Biochemist: The target is the predicted transcriptional regulator YdeE from Comamonadaceae.

Target sequence: MTPTRETVGAFTVAGIATRTNNRDERDPAQARLGTLWQRFFAEGIAQQVRPGEPQPRVMGVYSGYASDQDGDFDVLAGVALDGTPVAPGFTQVAVPAGEYLVFRRQGTLPQAVIDTWIDIWHYFQQQQPQQQPPVRRRFAVDFEAYEGPDRVAVYIGVLG

Starting minibinder: SKLSKAERLRKLEKLVRGFLSFFVPEEYVERALRYVRENEDEEEDEEEDEEEEREKAKKYGFTLKEYRMVRDMVRFFRRMLRLQ

This is the structural model for those sequences.
């Protein structure tokens, strides 16, 4: 998969959050992301954060990295804000302005987003000989934008 | 702890409705929910050939691509809820 590079302006996402790591997520007894998203959809979190919004921008936001992809991180299931006040009780995460590599996939969710993350990890691990200099992940904030019931765009913050 | 069959179905319907309502009209959501109710015993790894897929797509008023998306989404949510 070949990503595109995009400059993204700063924005905020609000919703519900958990802290996890990729090792725990591979163990069904320890995984937390399924439960987080189950709550998000079943409890109508998007409508609580943005009441009256007919087309909320649903996002998964990765932040609070303890280290790299192998450490702990926070995940927020939420909706992008446009300055509208948010009811108390929701977590907010600021997505910094900057450069992002964008990996898009069309396919059945959530498998499409899982497959996209696998492609992302391979992309950065392989450091293609044709790329000079290598692109490095920032490990500040990364996010998934759900662009339809079968479309996801994963934005990976990069240096440079 | 295990949920009853009825409780798993109710949770599955809420997940399907909660997810799809962001992207598609209510009529589409209702077709997906009919699929869920009428295919309660479907195994999540069962293969369907293209003829069977086209028949189900037509039955529920979906294009083939829409049917595949709905089927695979439902299979995932069932796996998450351990309904198999």
């Amino acid at each position: 998969m070949t990503p595109t590079r995009e400059t993204v302006g700063a924005f905020t996402v609000a919703g519900i959050a958990t802290r996890t790591n990729n090792r725990d997520e591979r163990d069904p007894a320890q995984a937390r992301l399924g439960t987080l998203w189950q709550r998000f959809f079943a409890e109508g979190i998007a409508q609580q954060v943005r009441p009256g919004e007919p087309q909320p921008r649903v996002m998964g936001v990765y932040s609070g990295y303890a280290s790299d992809q192998d450490g702990d991180f926070d995940v927020l299931a939420g909706v992008a804000l446009d300055g509208t006040p948010v009811a108390p009780g929701f977590t907010q995460v600021a997505v910094p302005a900057g450069e992002y590599l964008v990996f898009r996939r069309q396919g059945t969710l959530p498998q499409a987003v899982i497959d996209t993350w696998i492609d992302i990890w391979h992309y950065f691990q392989q450091q293609q000989p044709q790329q000079q200099p290598p692109v490095r992940r920032r490990f500040a904030v990364d996010f998934e934008a759900y662009e339809g019931p079968d479309r996801v765009a994963v934005y990976i913050g990069v240096l440079g | 702890s295990k949920l009853s069959k009825a409780e798993r179905l109710r949770k599955l319907e809420k997940l399907v409705r909660g997810f799809l309502s962001f992207f598609v009209p209510e009529e589409y959501v209702e077709r997906a929910l009919r699929y869920v109710r009428e295919n309660e015993d479907e195994e999540e790894d069962e293969e369907e050939d293209e003829e069977e897929e086209r028949e189900k797509a037509k039955k529920y008023g979906f294009t083939l691509k829409e049917y595949r998306m709905v089927r695979d989404m439902v299979r995932f949510f069932r796996r998450m809820l351990r309904l198999q």

Structural biologist: Every structure and outcome here is a computed prediction, not a laboratory measurement.

Biochemist: What does F22→L do in the binder's first helix?

Structural biologist: Predicted binding is far stronger, and this mutant becomes the parent sequence. The starting design cannot be placed reliably on the target, whereas L22 settles against target F41 and V58. I infer that this hydrophobic spot accommodates leucine more readily than a bulkier, rigid ring.

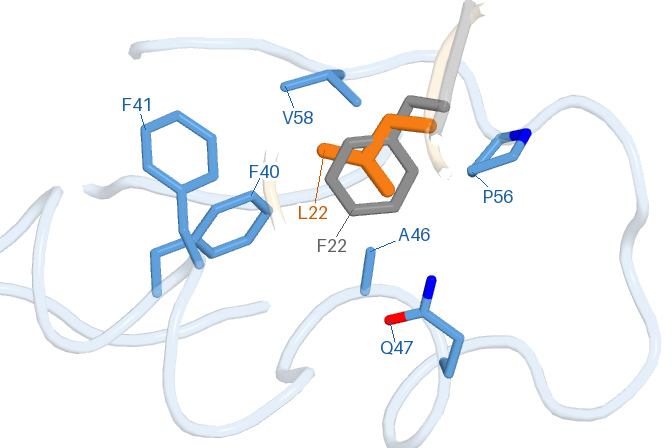
Binder F22→L near target F40, F41, P56 and V58, with the old side chain gray, the new one orange and target residues blue. These views use one predicted model apiece and draw its polar contacts as dashes; a bond that most other predictions lack is treated as absent in the text.

Biochemist: And next door, F23→I?

Structural biologist: Predicted affinity falls sharply, so F23 stays. Its ring lies against target Y146, G148 and P149, and with isoleucine the binder has no dependable placement. A flat aromatic face probably suits that tyrosine, glycine and proline surface better than a branched chain does.

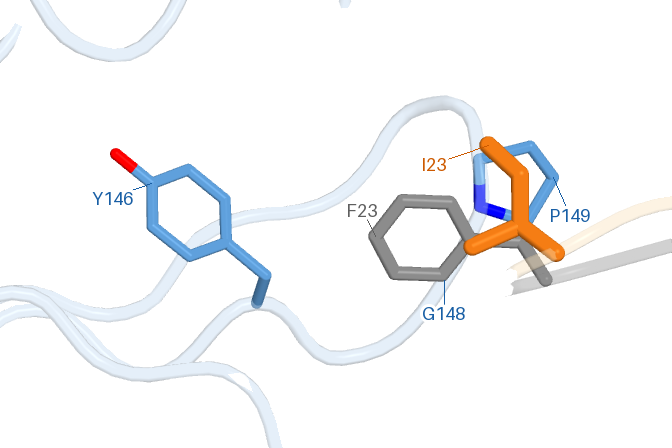
Binder F23→I beside target Y146, G148 and P149.

Biochemist: How about K14→I, earlier in that helix?

Structural biologist: It is computed to be favorable and joins the parent sequence. Lysine only grazes target F41 and A42, while isoleucine rests against A42. A compact nonpolar side chain may make a better partner for alanine's methyl group.

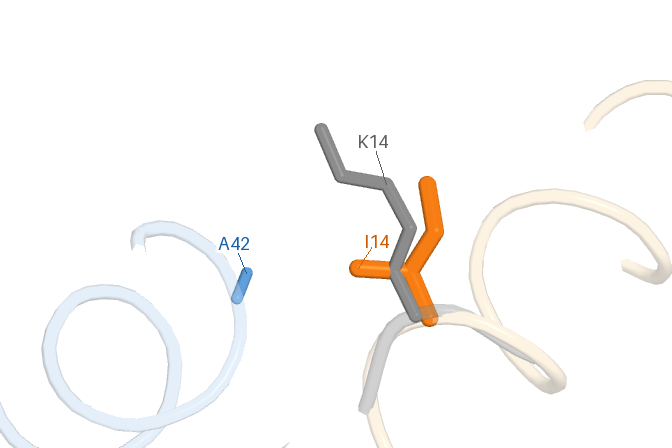
Binder K14→I beside target A42.

Biochemist: What happens with D72→S in the binder's fourth helix?

Structural biologist: Predicted binding is essentially unchanged, and the parent sequence keeps D72. Both side chains sit against target T108, which suggests that this contact does not need a negative charge.

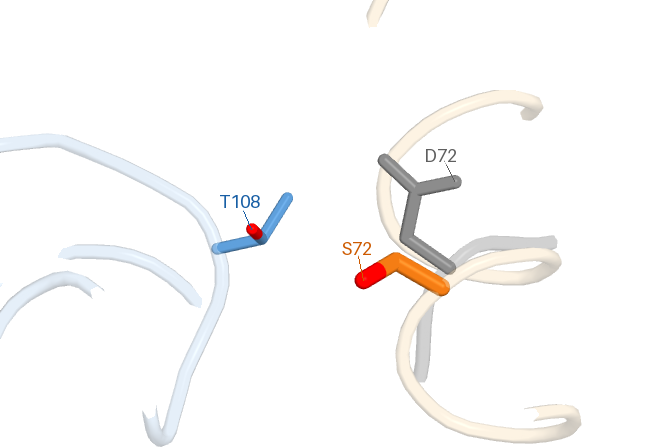
Binder D72→S beside target T108.

Biochemist: Back in the first helix, what about L22→M?

Structural biologist: That mutant is a poorer predicted binder, so leucine remains. Methionine keeps leucine's contacts with target F41 and V58 and also reaches F40, A46 and P56. Touching more surface need not mean fitting better, and the flexible chain may cost more to hold in place.

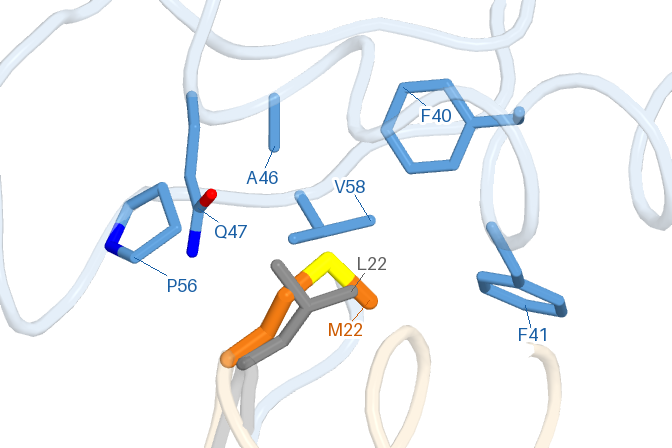
Binder L22→M among target F40, F41, A46, P56 and V58.

Biochemist: How does F19→W fare, one turn away?

Structural biologist: It is predicted to diminish binding greatly and is dropped. Binder F19 nestles among target F41, L109 and P149. Tryptophan retains those, meets target Y146 and forms a hydrogen bond to the P149 backbone. Elsewhere, binder M69 picks up target D150, and binder D72 hydrogen-bonds to target T108. However, binder L22 and F77 both lose target F41. The larger ring plausibly shifts the binder, sacrificing hydrophobic packing that the new interactions cannot replace.

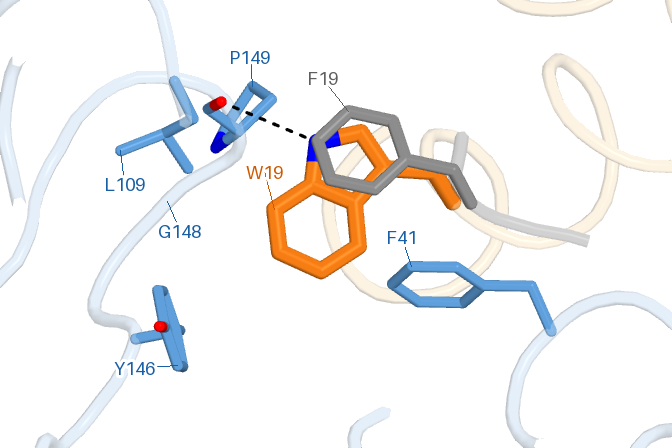
Binder F19→W among target F41, L109, Y146 and P149.

Biochemist: And Q84→Y, in the binder's C-terminal tail?

Structural biologist: Predicted binding is weaker, and Q84 is retained. Glutamine makes a hydrogen bond with target Q38, whereas tyrosine merely brushes target T35. Giving up a polar partner for so little packing is the likely cost.

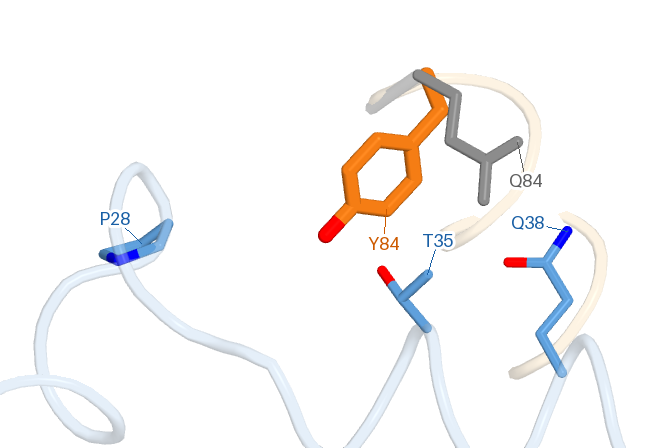
Binder Q84→Y near target P28, T35 and Q38.

Biochemist: What comes of G18→V + K65→R + M80→T?

Structural biologist: The combination is computed to be highly unfavorable, and none of it carries forward. In the parent sequence, G18 in the first helix skims target F41. In the fourth, K65 lightly touches target Q106 and D150, and M80 leans on target Q38. The mutant has no reliable bound arrangement. Valine might crowd target F41, or threonine might be too short to replace methionine, but the effects cannot be separated.

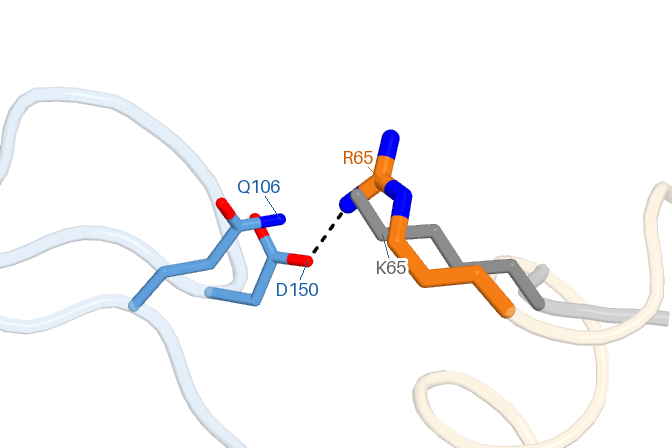
Binder K65→R near target Q106 and D150.

Biochemist: And K65→N + F76→H + F77→L, all in the fourth helix?

Structural biologist: This is a much poorer predicted binder, so the parent sequence stands. N65 loses lysine's faint contact with target Q106 and D150. H76 still meets target P110, as phenylalanine does, but is more polar. L77 finds no consistent partner, whereas F77 contacts target F41. Weakened aromatic packing is a reasonable guess, though no single mutation can be blamed.

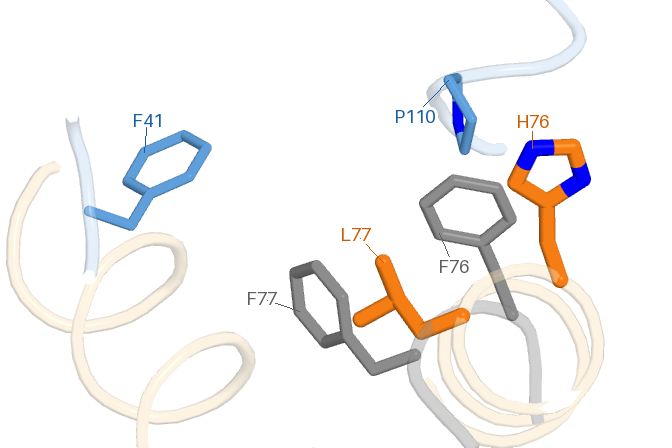
Binder F76→H + F77→L near target F41 and P110.

Biochemist: What does the isomer swap L22→I do?

Structural biologist: Predicted affinity falls steeply, and L22 stays. Both residues touch target F41 and V58, so the contacts don't explain it. Isoleucine branches closer to the backbone, which might suit the helix or the local fit less well.

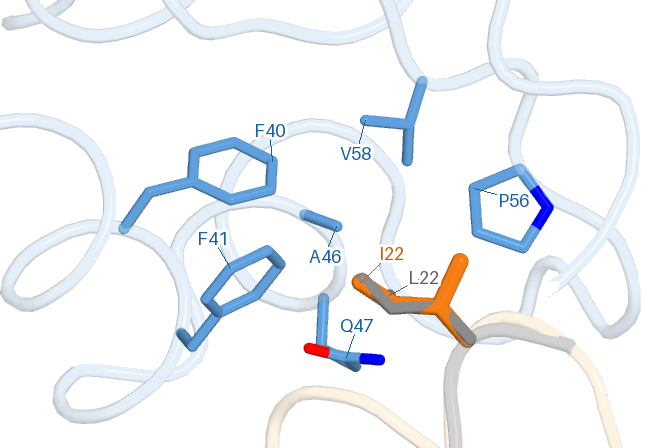
Binder L22→I near target F40, F41, P56 and V58.

Biochemist: And L22→E?

Structural biologist: Predicted binding is far weaker, so leucine is again kept. Glutamate still lies against target F41 and V58, but binder F77 loses its contact with that F41. Pressing a carboxylate onto a hydrophobic patch probably strips away water without offering a polar partner.

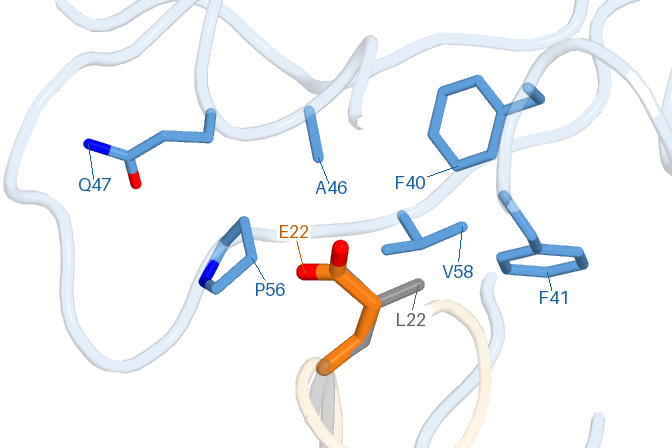
Binder L22→E near target F40, F41, P56 and V58.

Biochemist: What about D72→N in the fourth helix?

Structural biologist: Predicted affinity holds about level, and the mutation is not adopted. Asparagine keeps aspartate's contact with target T108 and adds a hydrogen bond to it. That bond may simply replace one with water, which would fit the similar outcomes for aspartate, serine and asparagine.

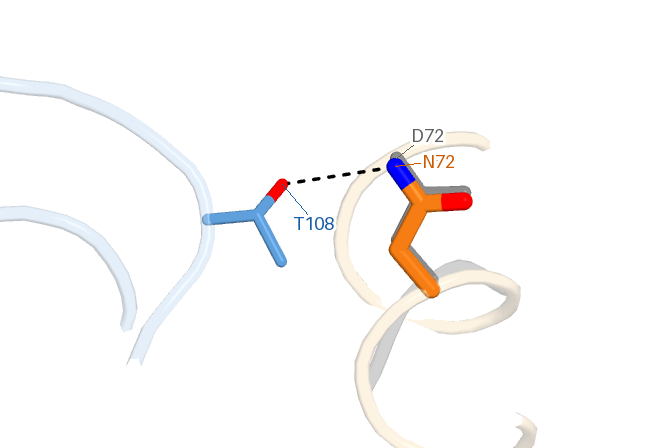
Binder D72→N beside target T108.

Biochemist: How does I14→K + F77→W + M80→F turn out?

Structural biologist: It is predicted to boost binding and becomes the parent sequence. The restored lysine in the first helix contacts target A42, as isoleucine does. In the fourth helix, F77 meets only target F41, while W77 spans target W37, Q38, F41 and P110. F80 keeps methionine's contact with target Q38 and extends to G34 and T35.

Binder L15, M69 and F76 also gain contacts with target F41, T108 and I114, respectively, although binder Q84 loses its hydrogen bond to target Q38. The larger rings seem to fill out the interface along the target's helices, but this mutant alone cannot apportion credit.

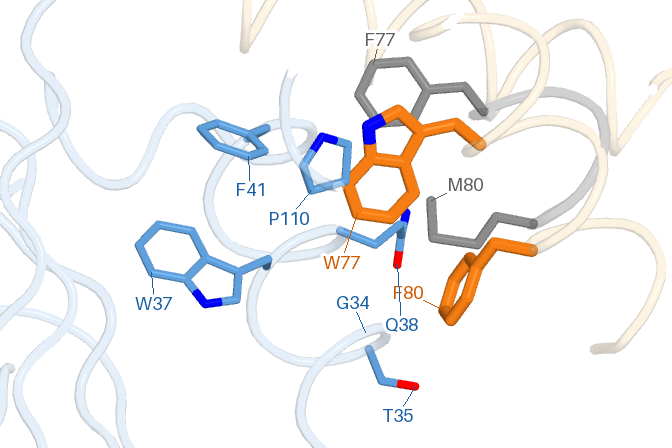
Binder F77→W + M80→F among target G34, T35, W37, Q38, F41 and P110.

Biochemist: What does W77→F do on its own?

Structural biologist: It is computed to be unfavorable, so W77 stays. Phenylalanine holds on to target F41 but gives up W37, Q38 and P110. The contacts just gained by binder L15, M69 and F76 disappear, and binder K65 comes close to target R151, another positive charge. This reversal isolates a contribution from tryptophan, whose broad ring probably helps seat the surrounding interface.

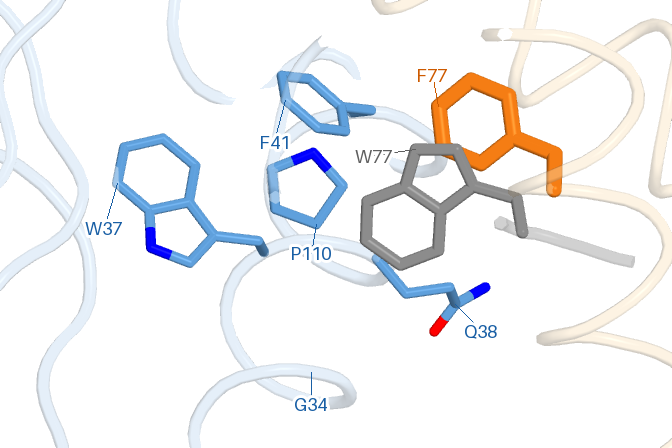
Binder W77→F among target W37, Q38, F41 and P110.

Biochemist: And F23→V in the first helix?

Structural biologist: Predicted binding is much weaker, and F23 remains. Valine touches target P149 but loses phenylalanine's contacts with Y146 and G148. Binder L22 trades target V58 for A46 and P56, binder F19 loses target P149, and binder M69 loses target T108. Together with the isoleucine result, this suggests that the ring helps fix the binder's position.

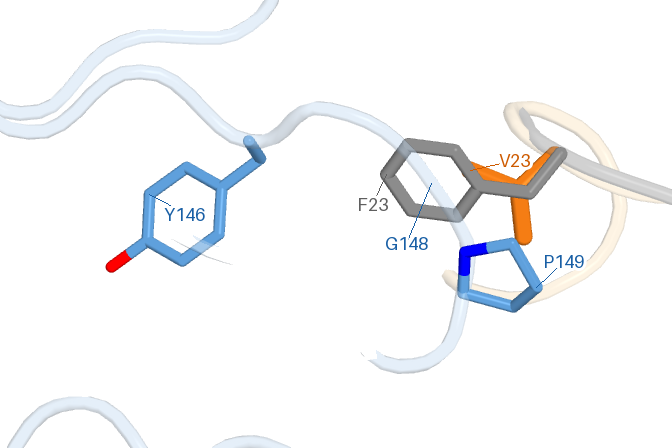
Binder F23→V beside target Y146, G148 and P149.

Biochemist: Which design is best overall?

Structural biologist: The one carrying F22→L + F77→W + M80→F, with position 14 back at its original lysine. It is a far better predicted binder than the starting design, and its interface is modelled with confidence.

Final sequence: SKLSKAERLRKLEKLVRGFLSLFVPEEYVERALRYVRENEDEEEDEEEDEEEEREKAKKYGFTLKEYRMVRDMVRFWRRFLRLQ

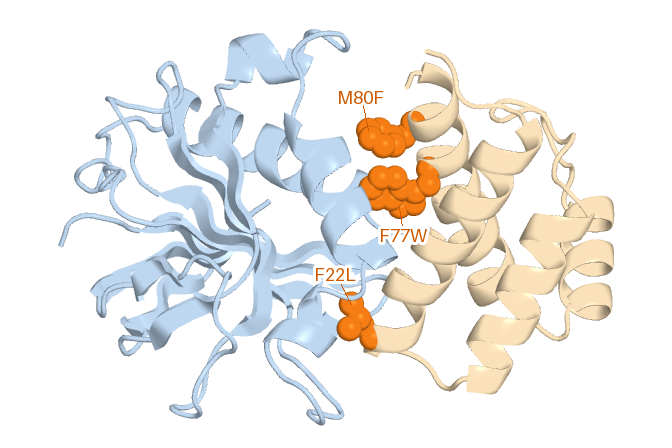
The final complex, with the target pale blue, the binder pale orange and the side chains from F22→L + F77→W + M80→F as orange spheres.

Biochemist: So what does this target want from a binder?

Structural biologist: The predictions favor a closely fitted hydrophobic face built from the binder's first and fourth helices. In the first, they favor leucine at 22 against target F41 and V58, phenylalanine at 19 between target F41, L109 and P149, and phenylalanine at 23 over target Y146, G148 and P149.

In the fourth, they favor tryptophan at 77, bridging target W37, Q38, F41 and P110. Binder F76 covers target P110 and I114, and binder F80 covers target G34, T35 and Q38, though neither position is varied alone. Binder L15 and M69 add supporting contacts. Binder position 72 tolerates several small polar residues, and isoleucine at 14 is favorable in an earlier parent sequence, although the best design has lysine.

The predictions argue against phenylalanine, methionine, isoleucine or glutamate at binder position 22, small branched chains at 23, tryptophan at 19 and tyrosine at 84. Shape appears to matter more than extra contacts or hydrogen bonds, especially when those come at the expense of packing around target F41.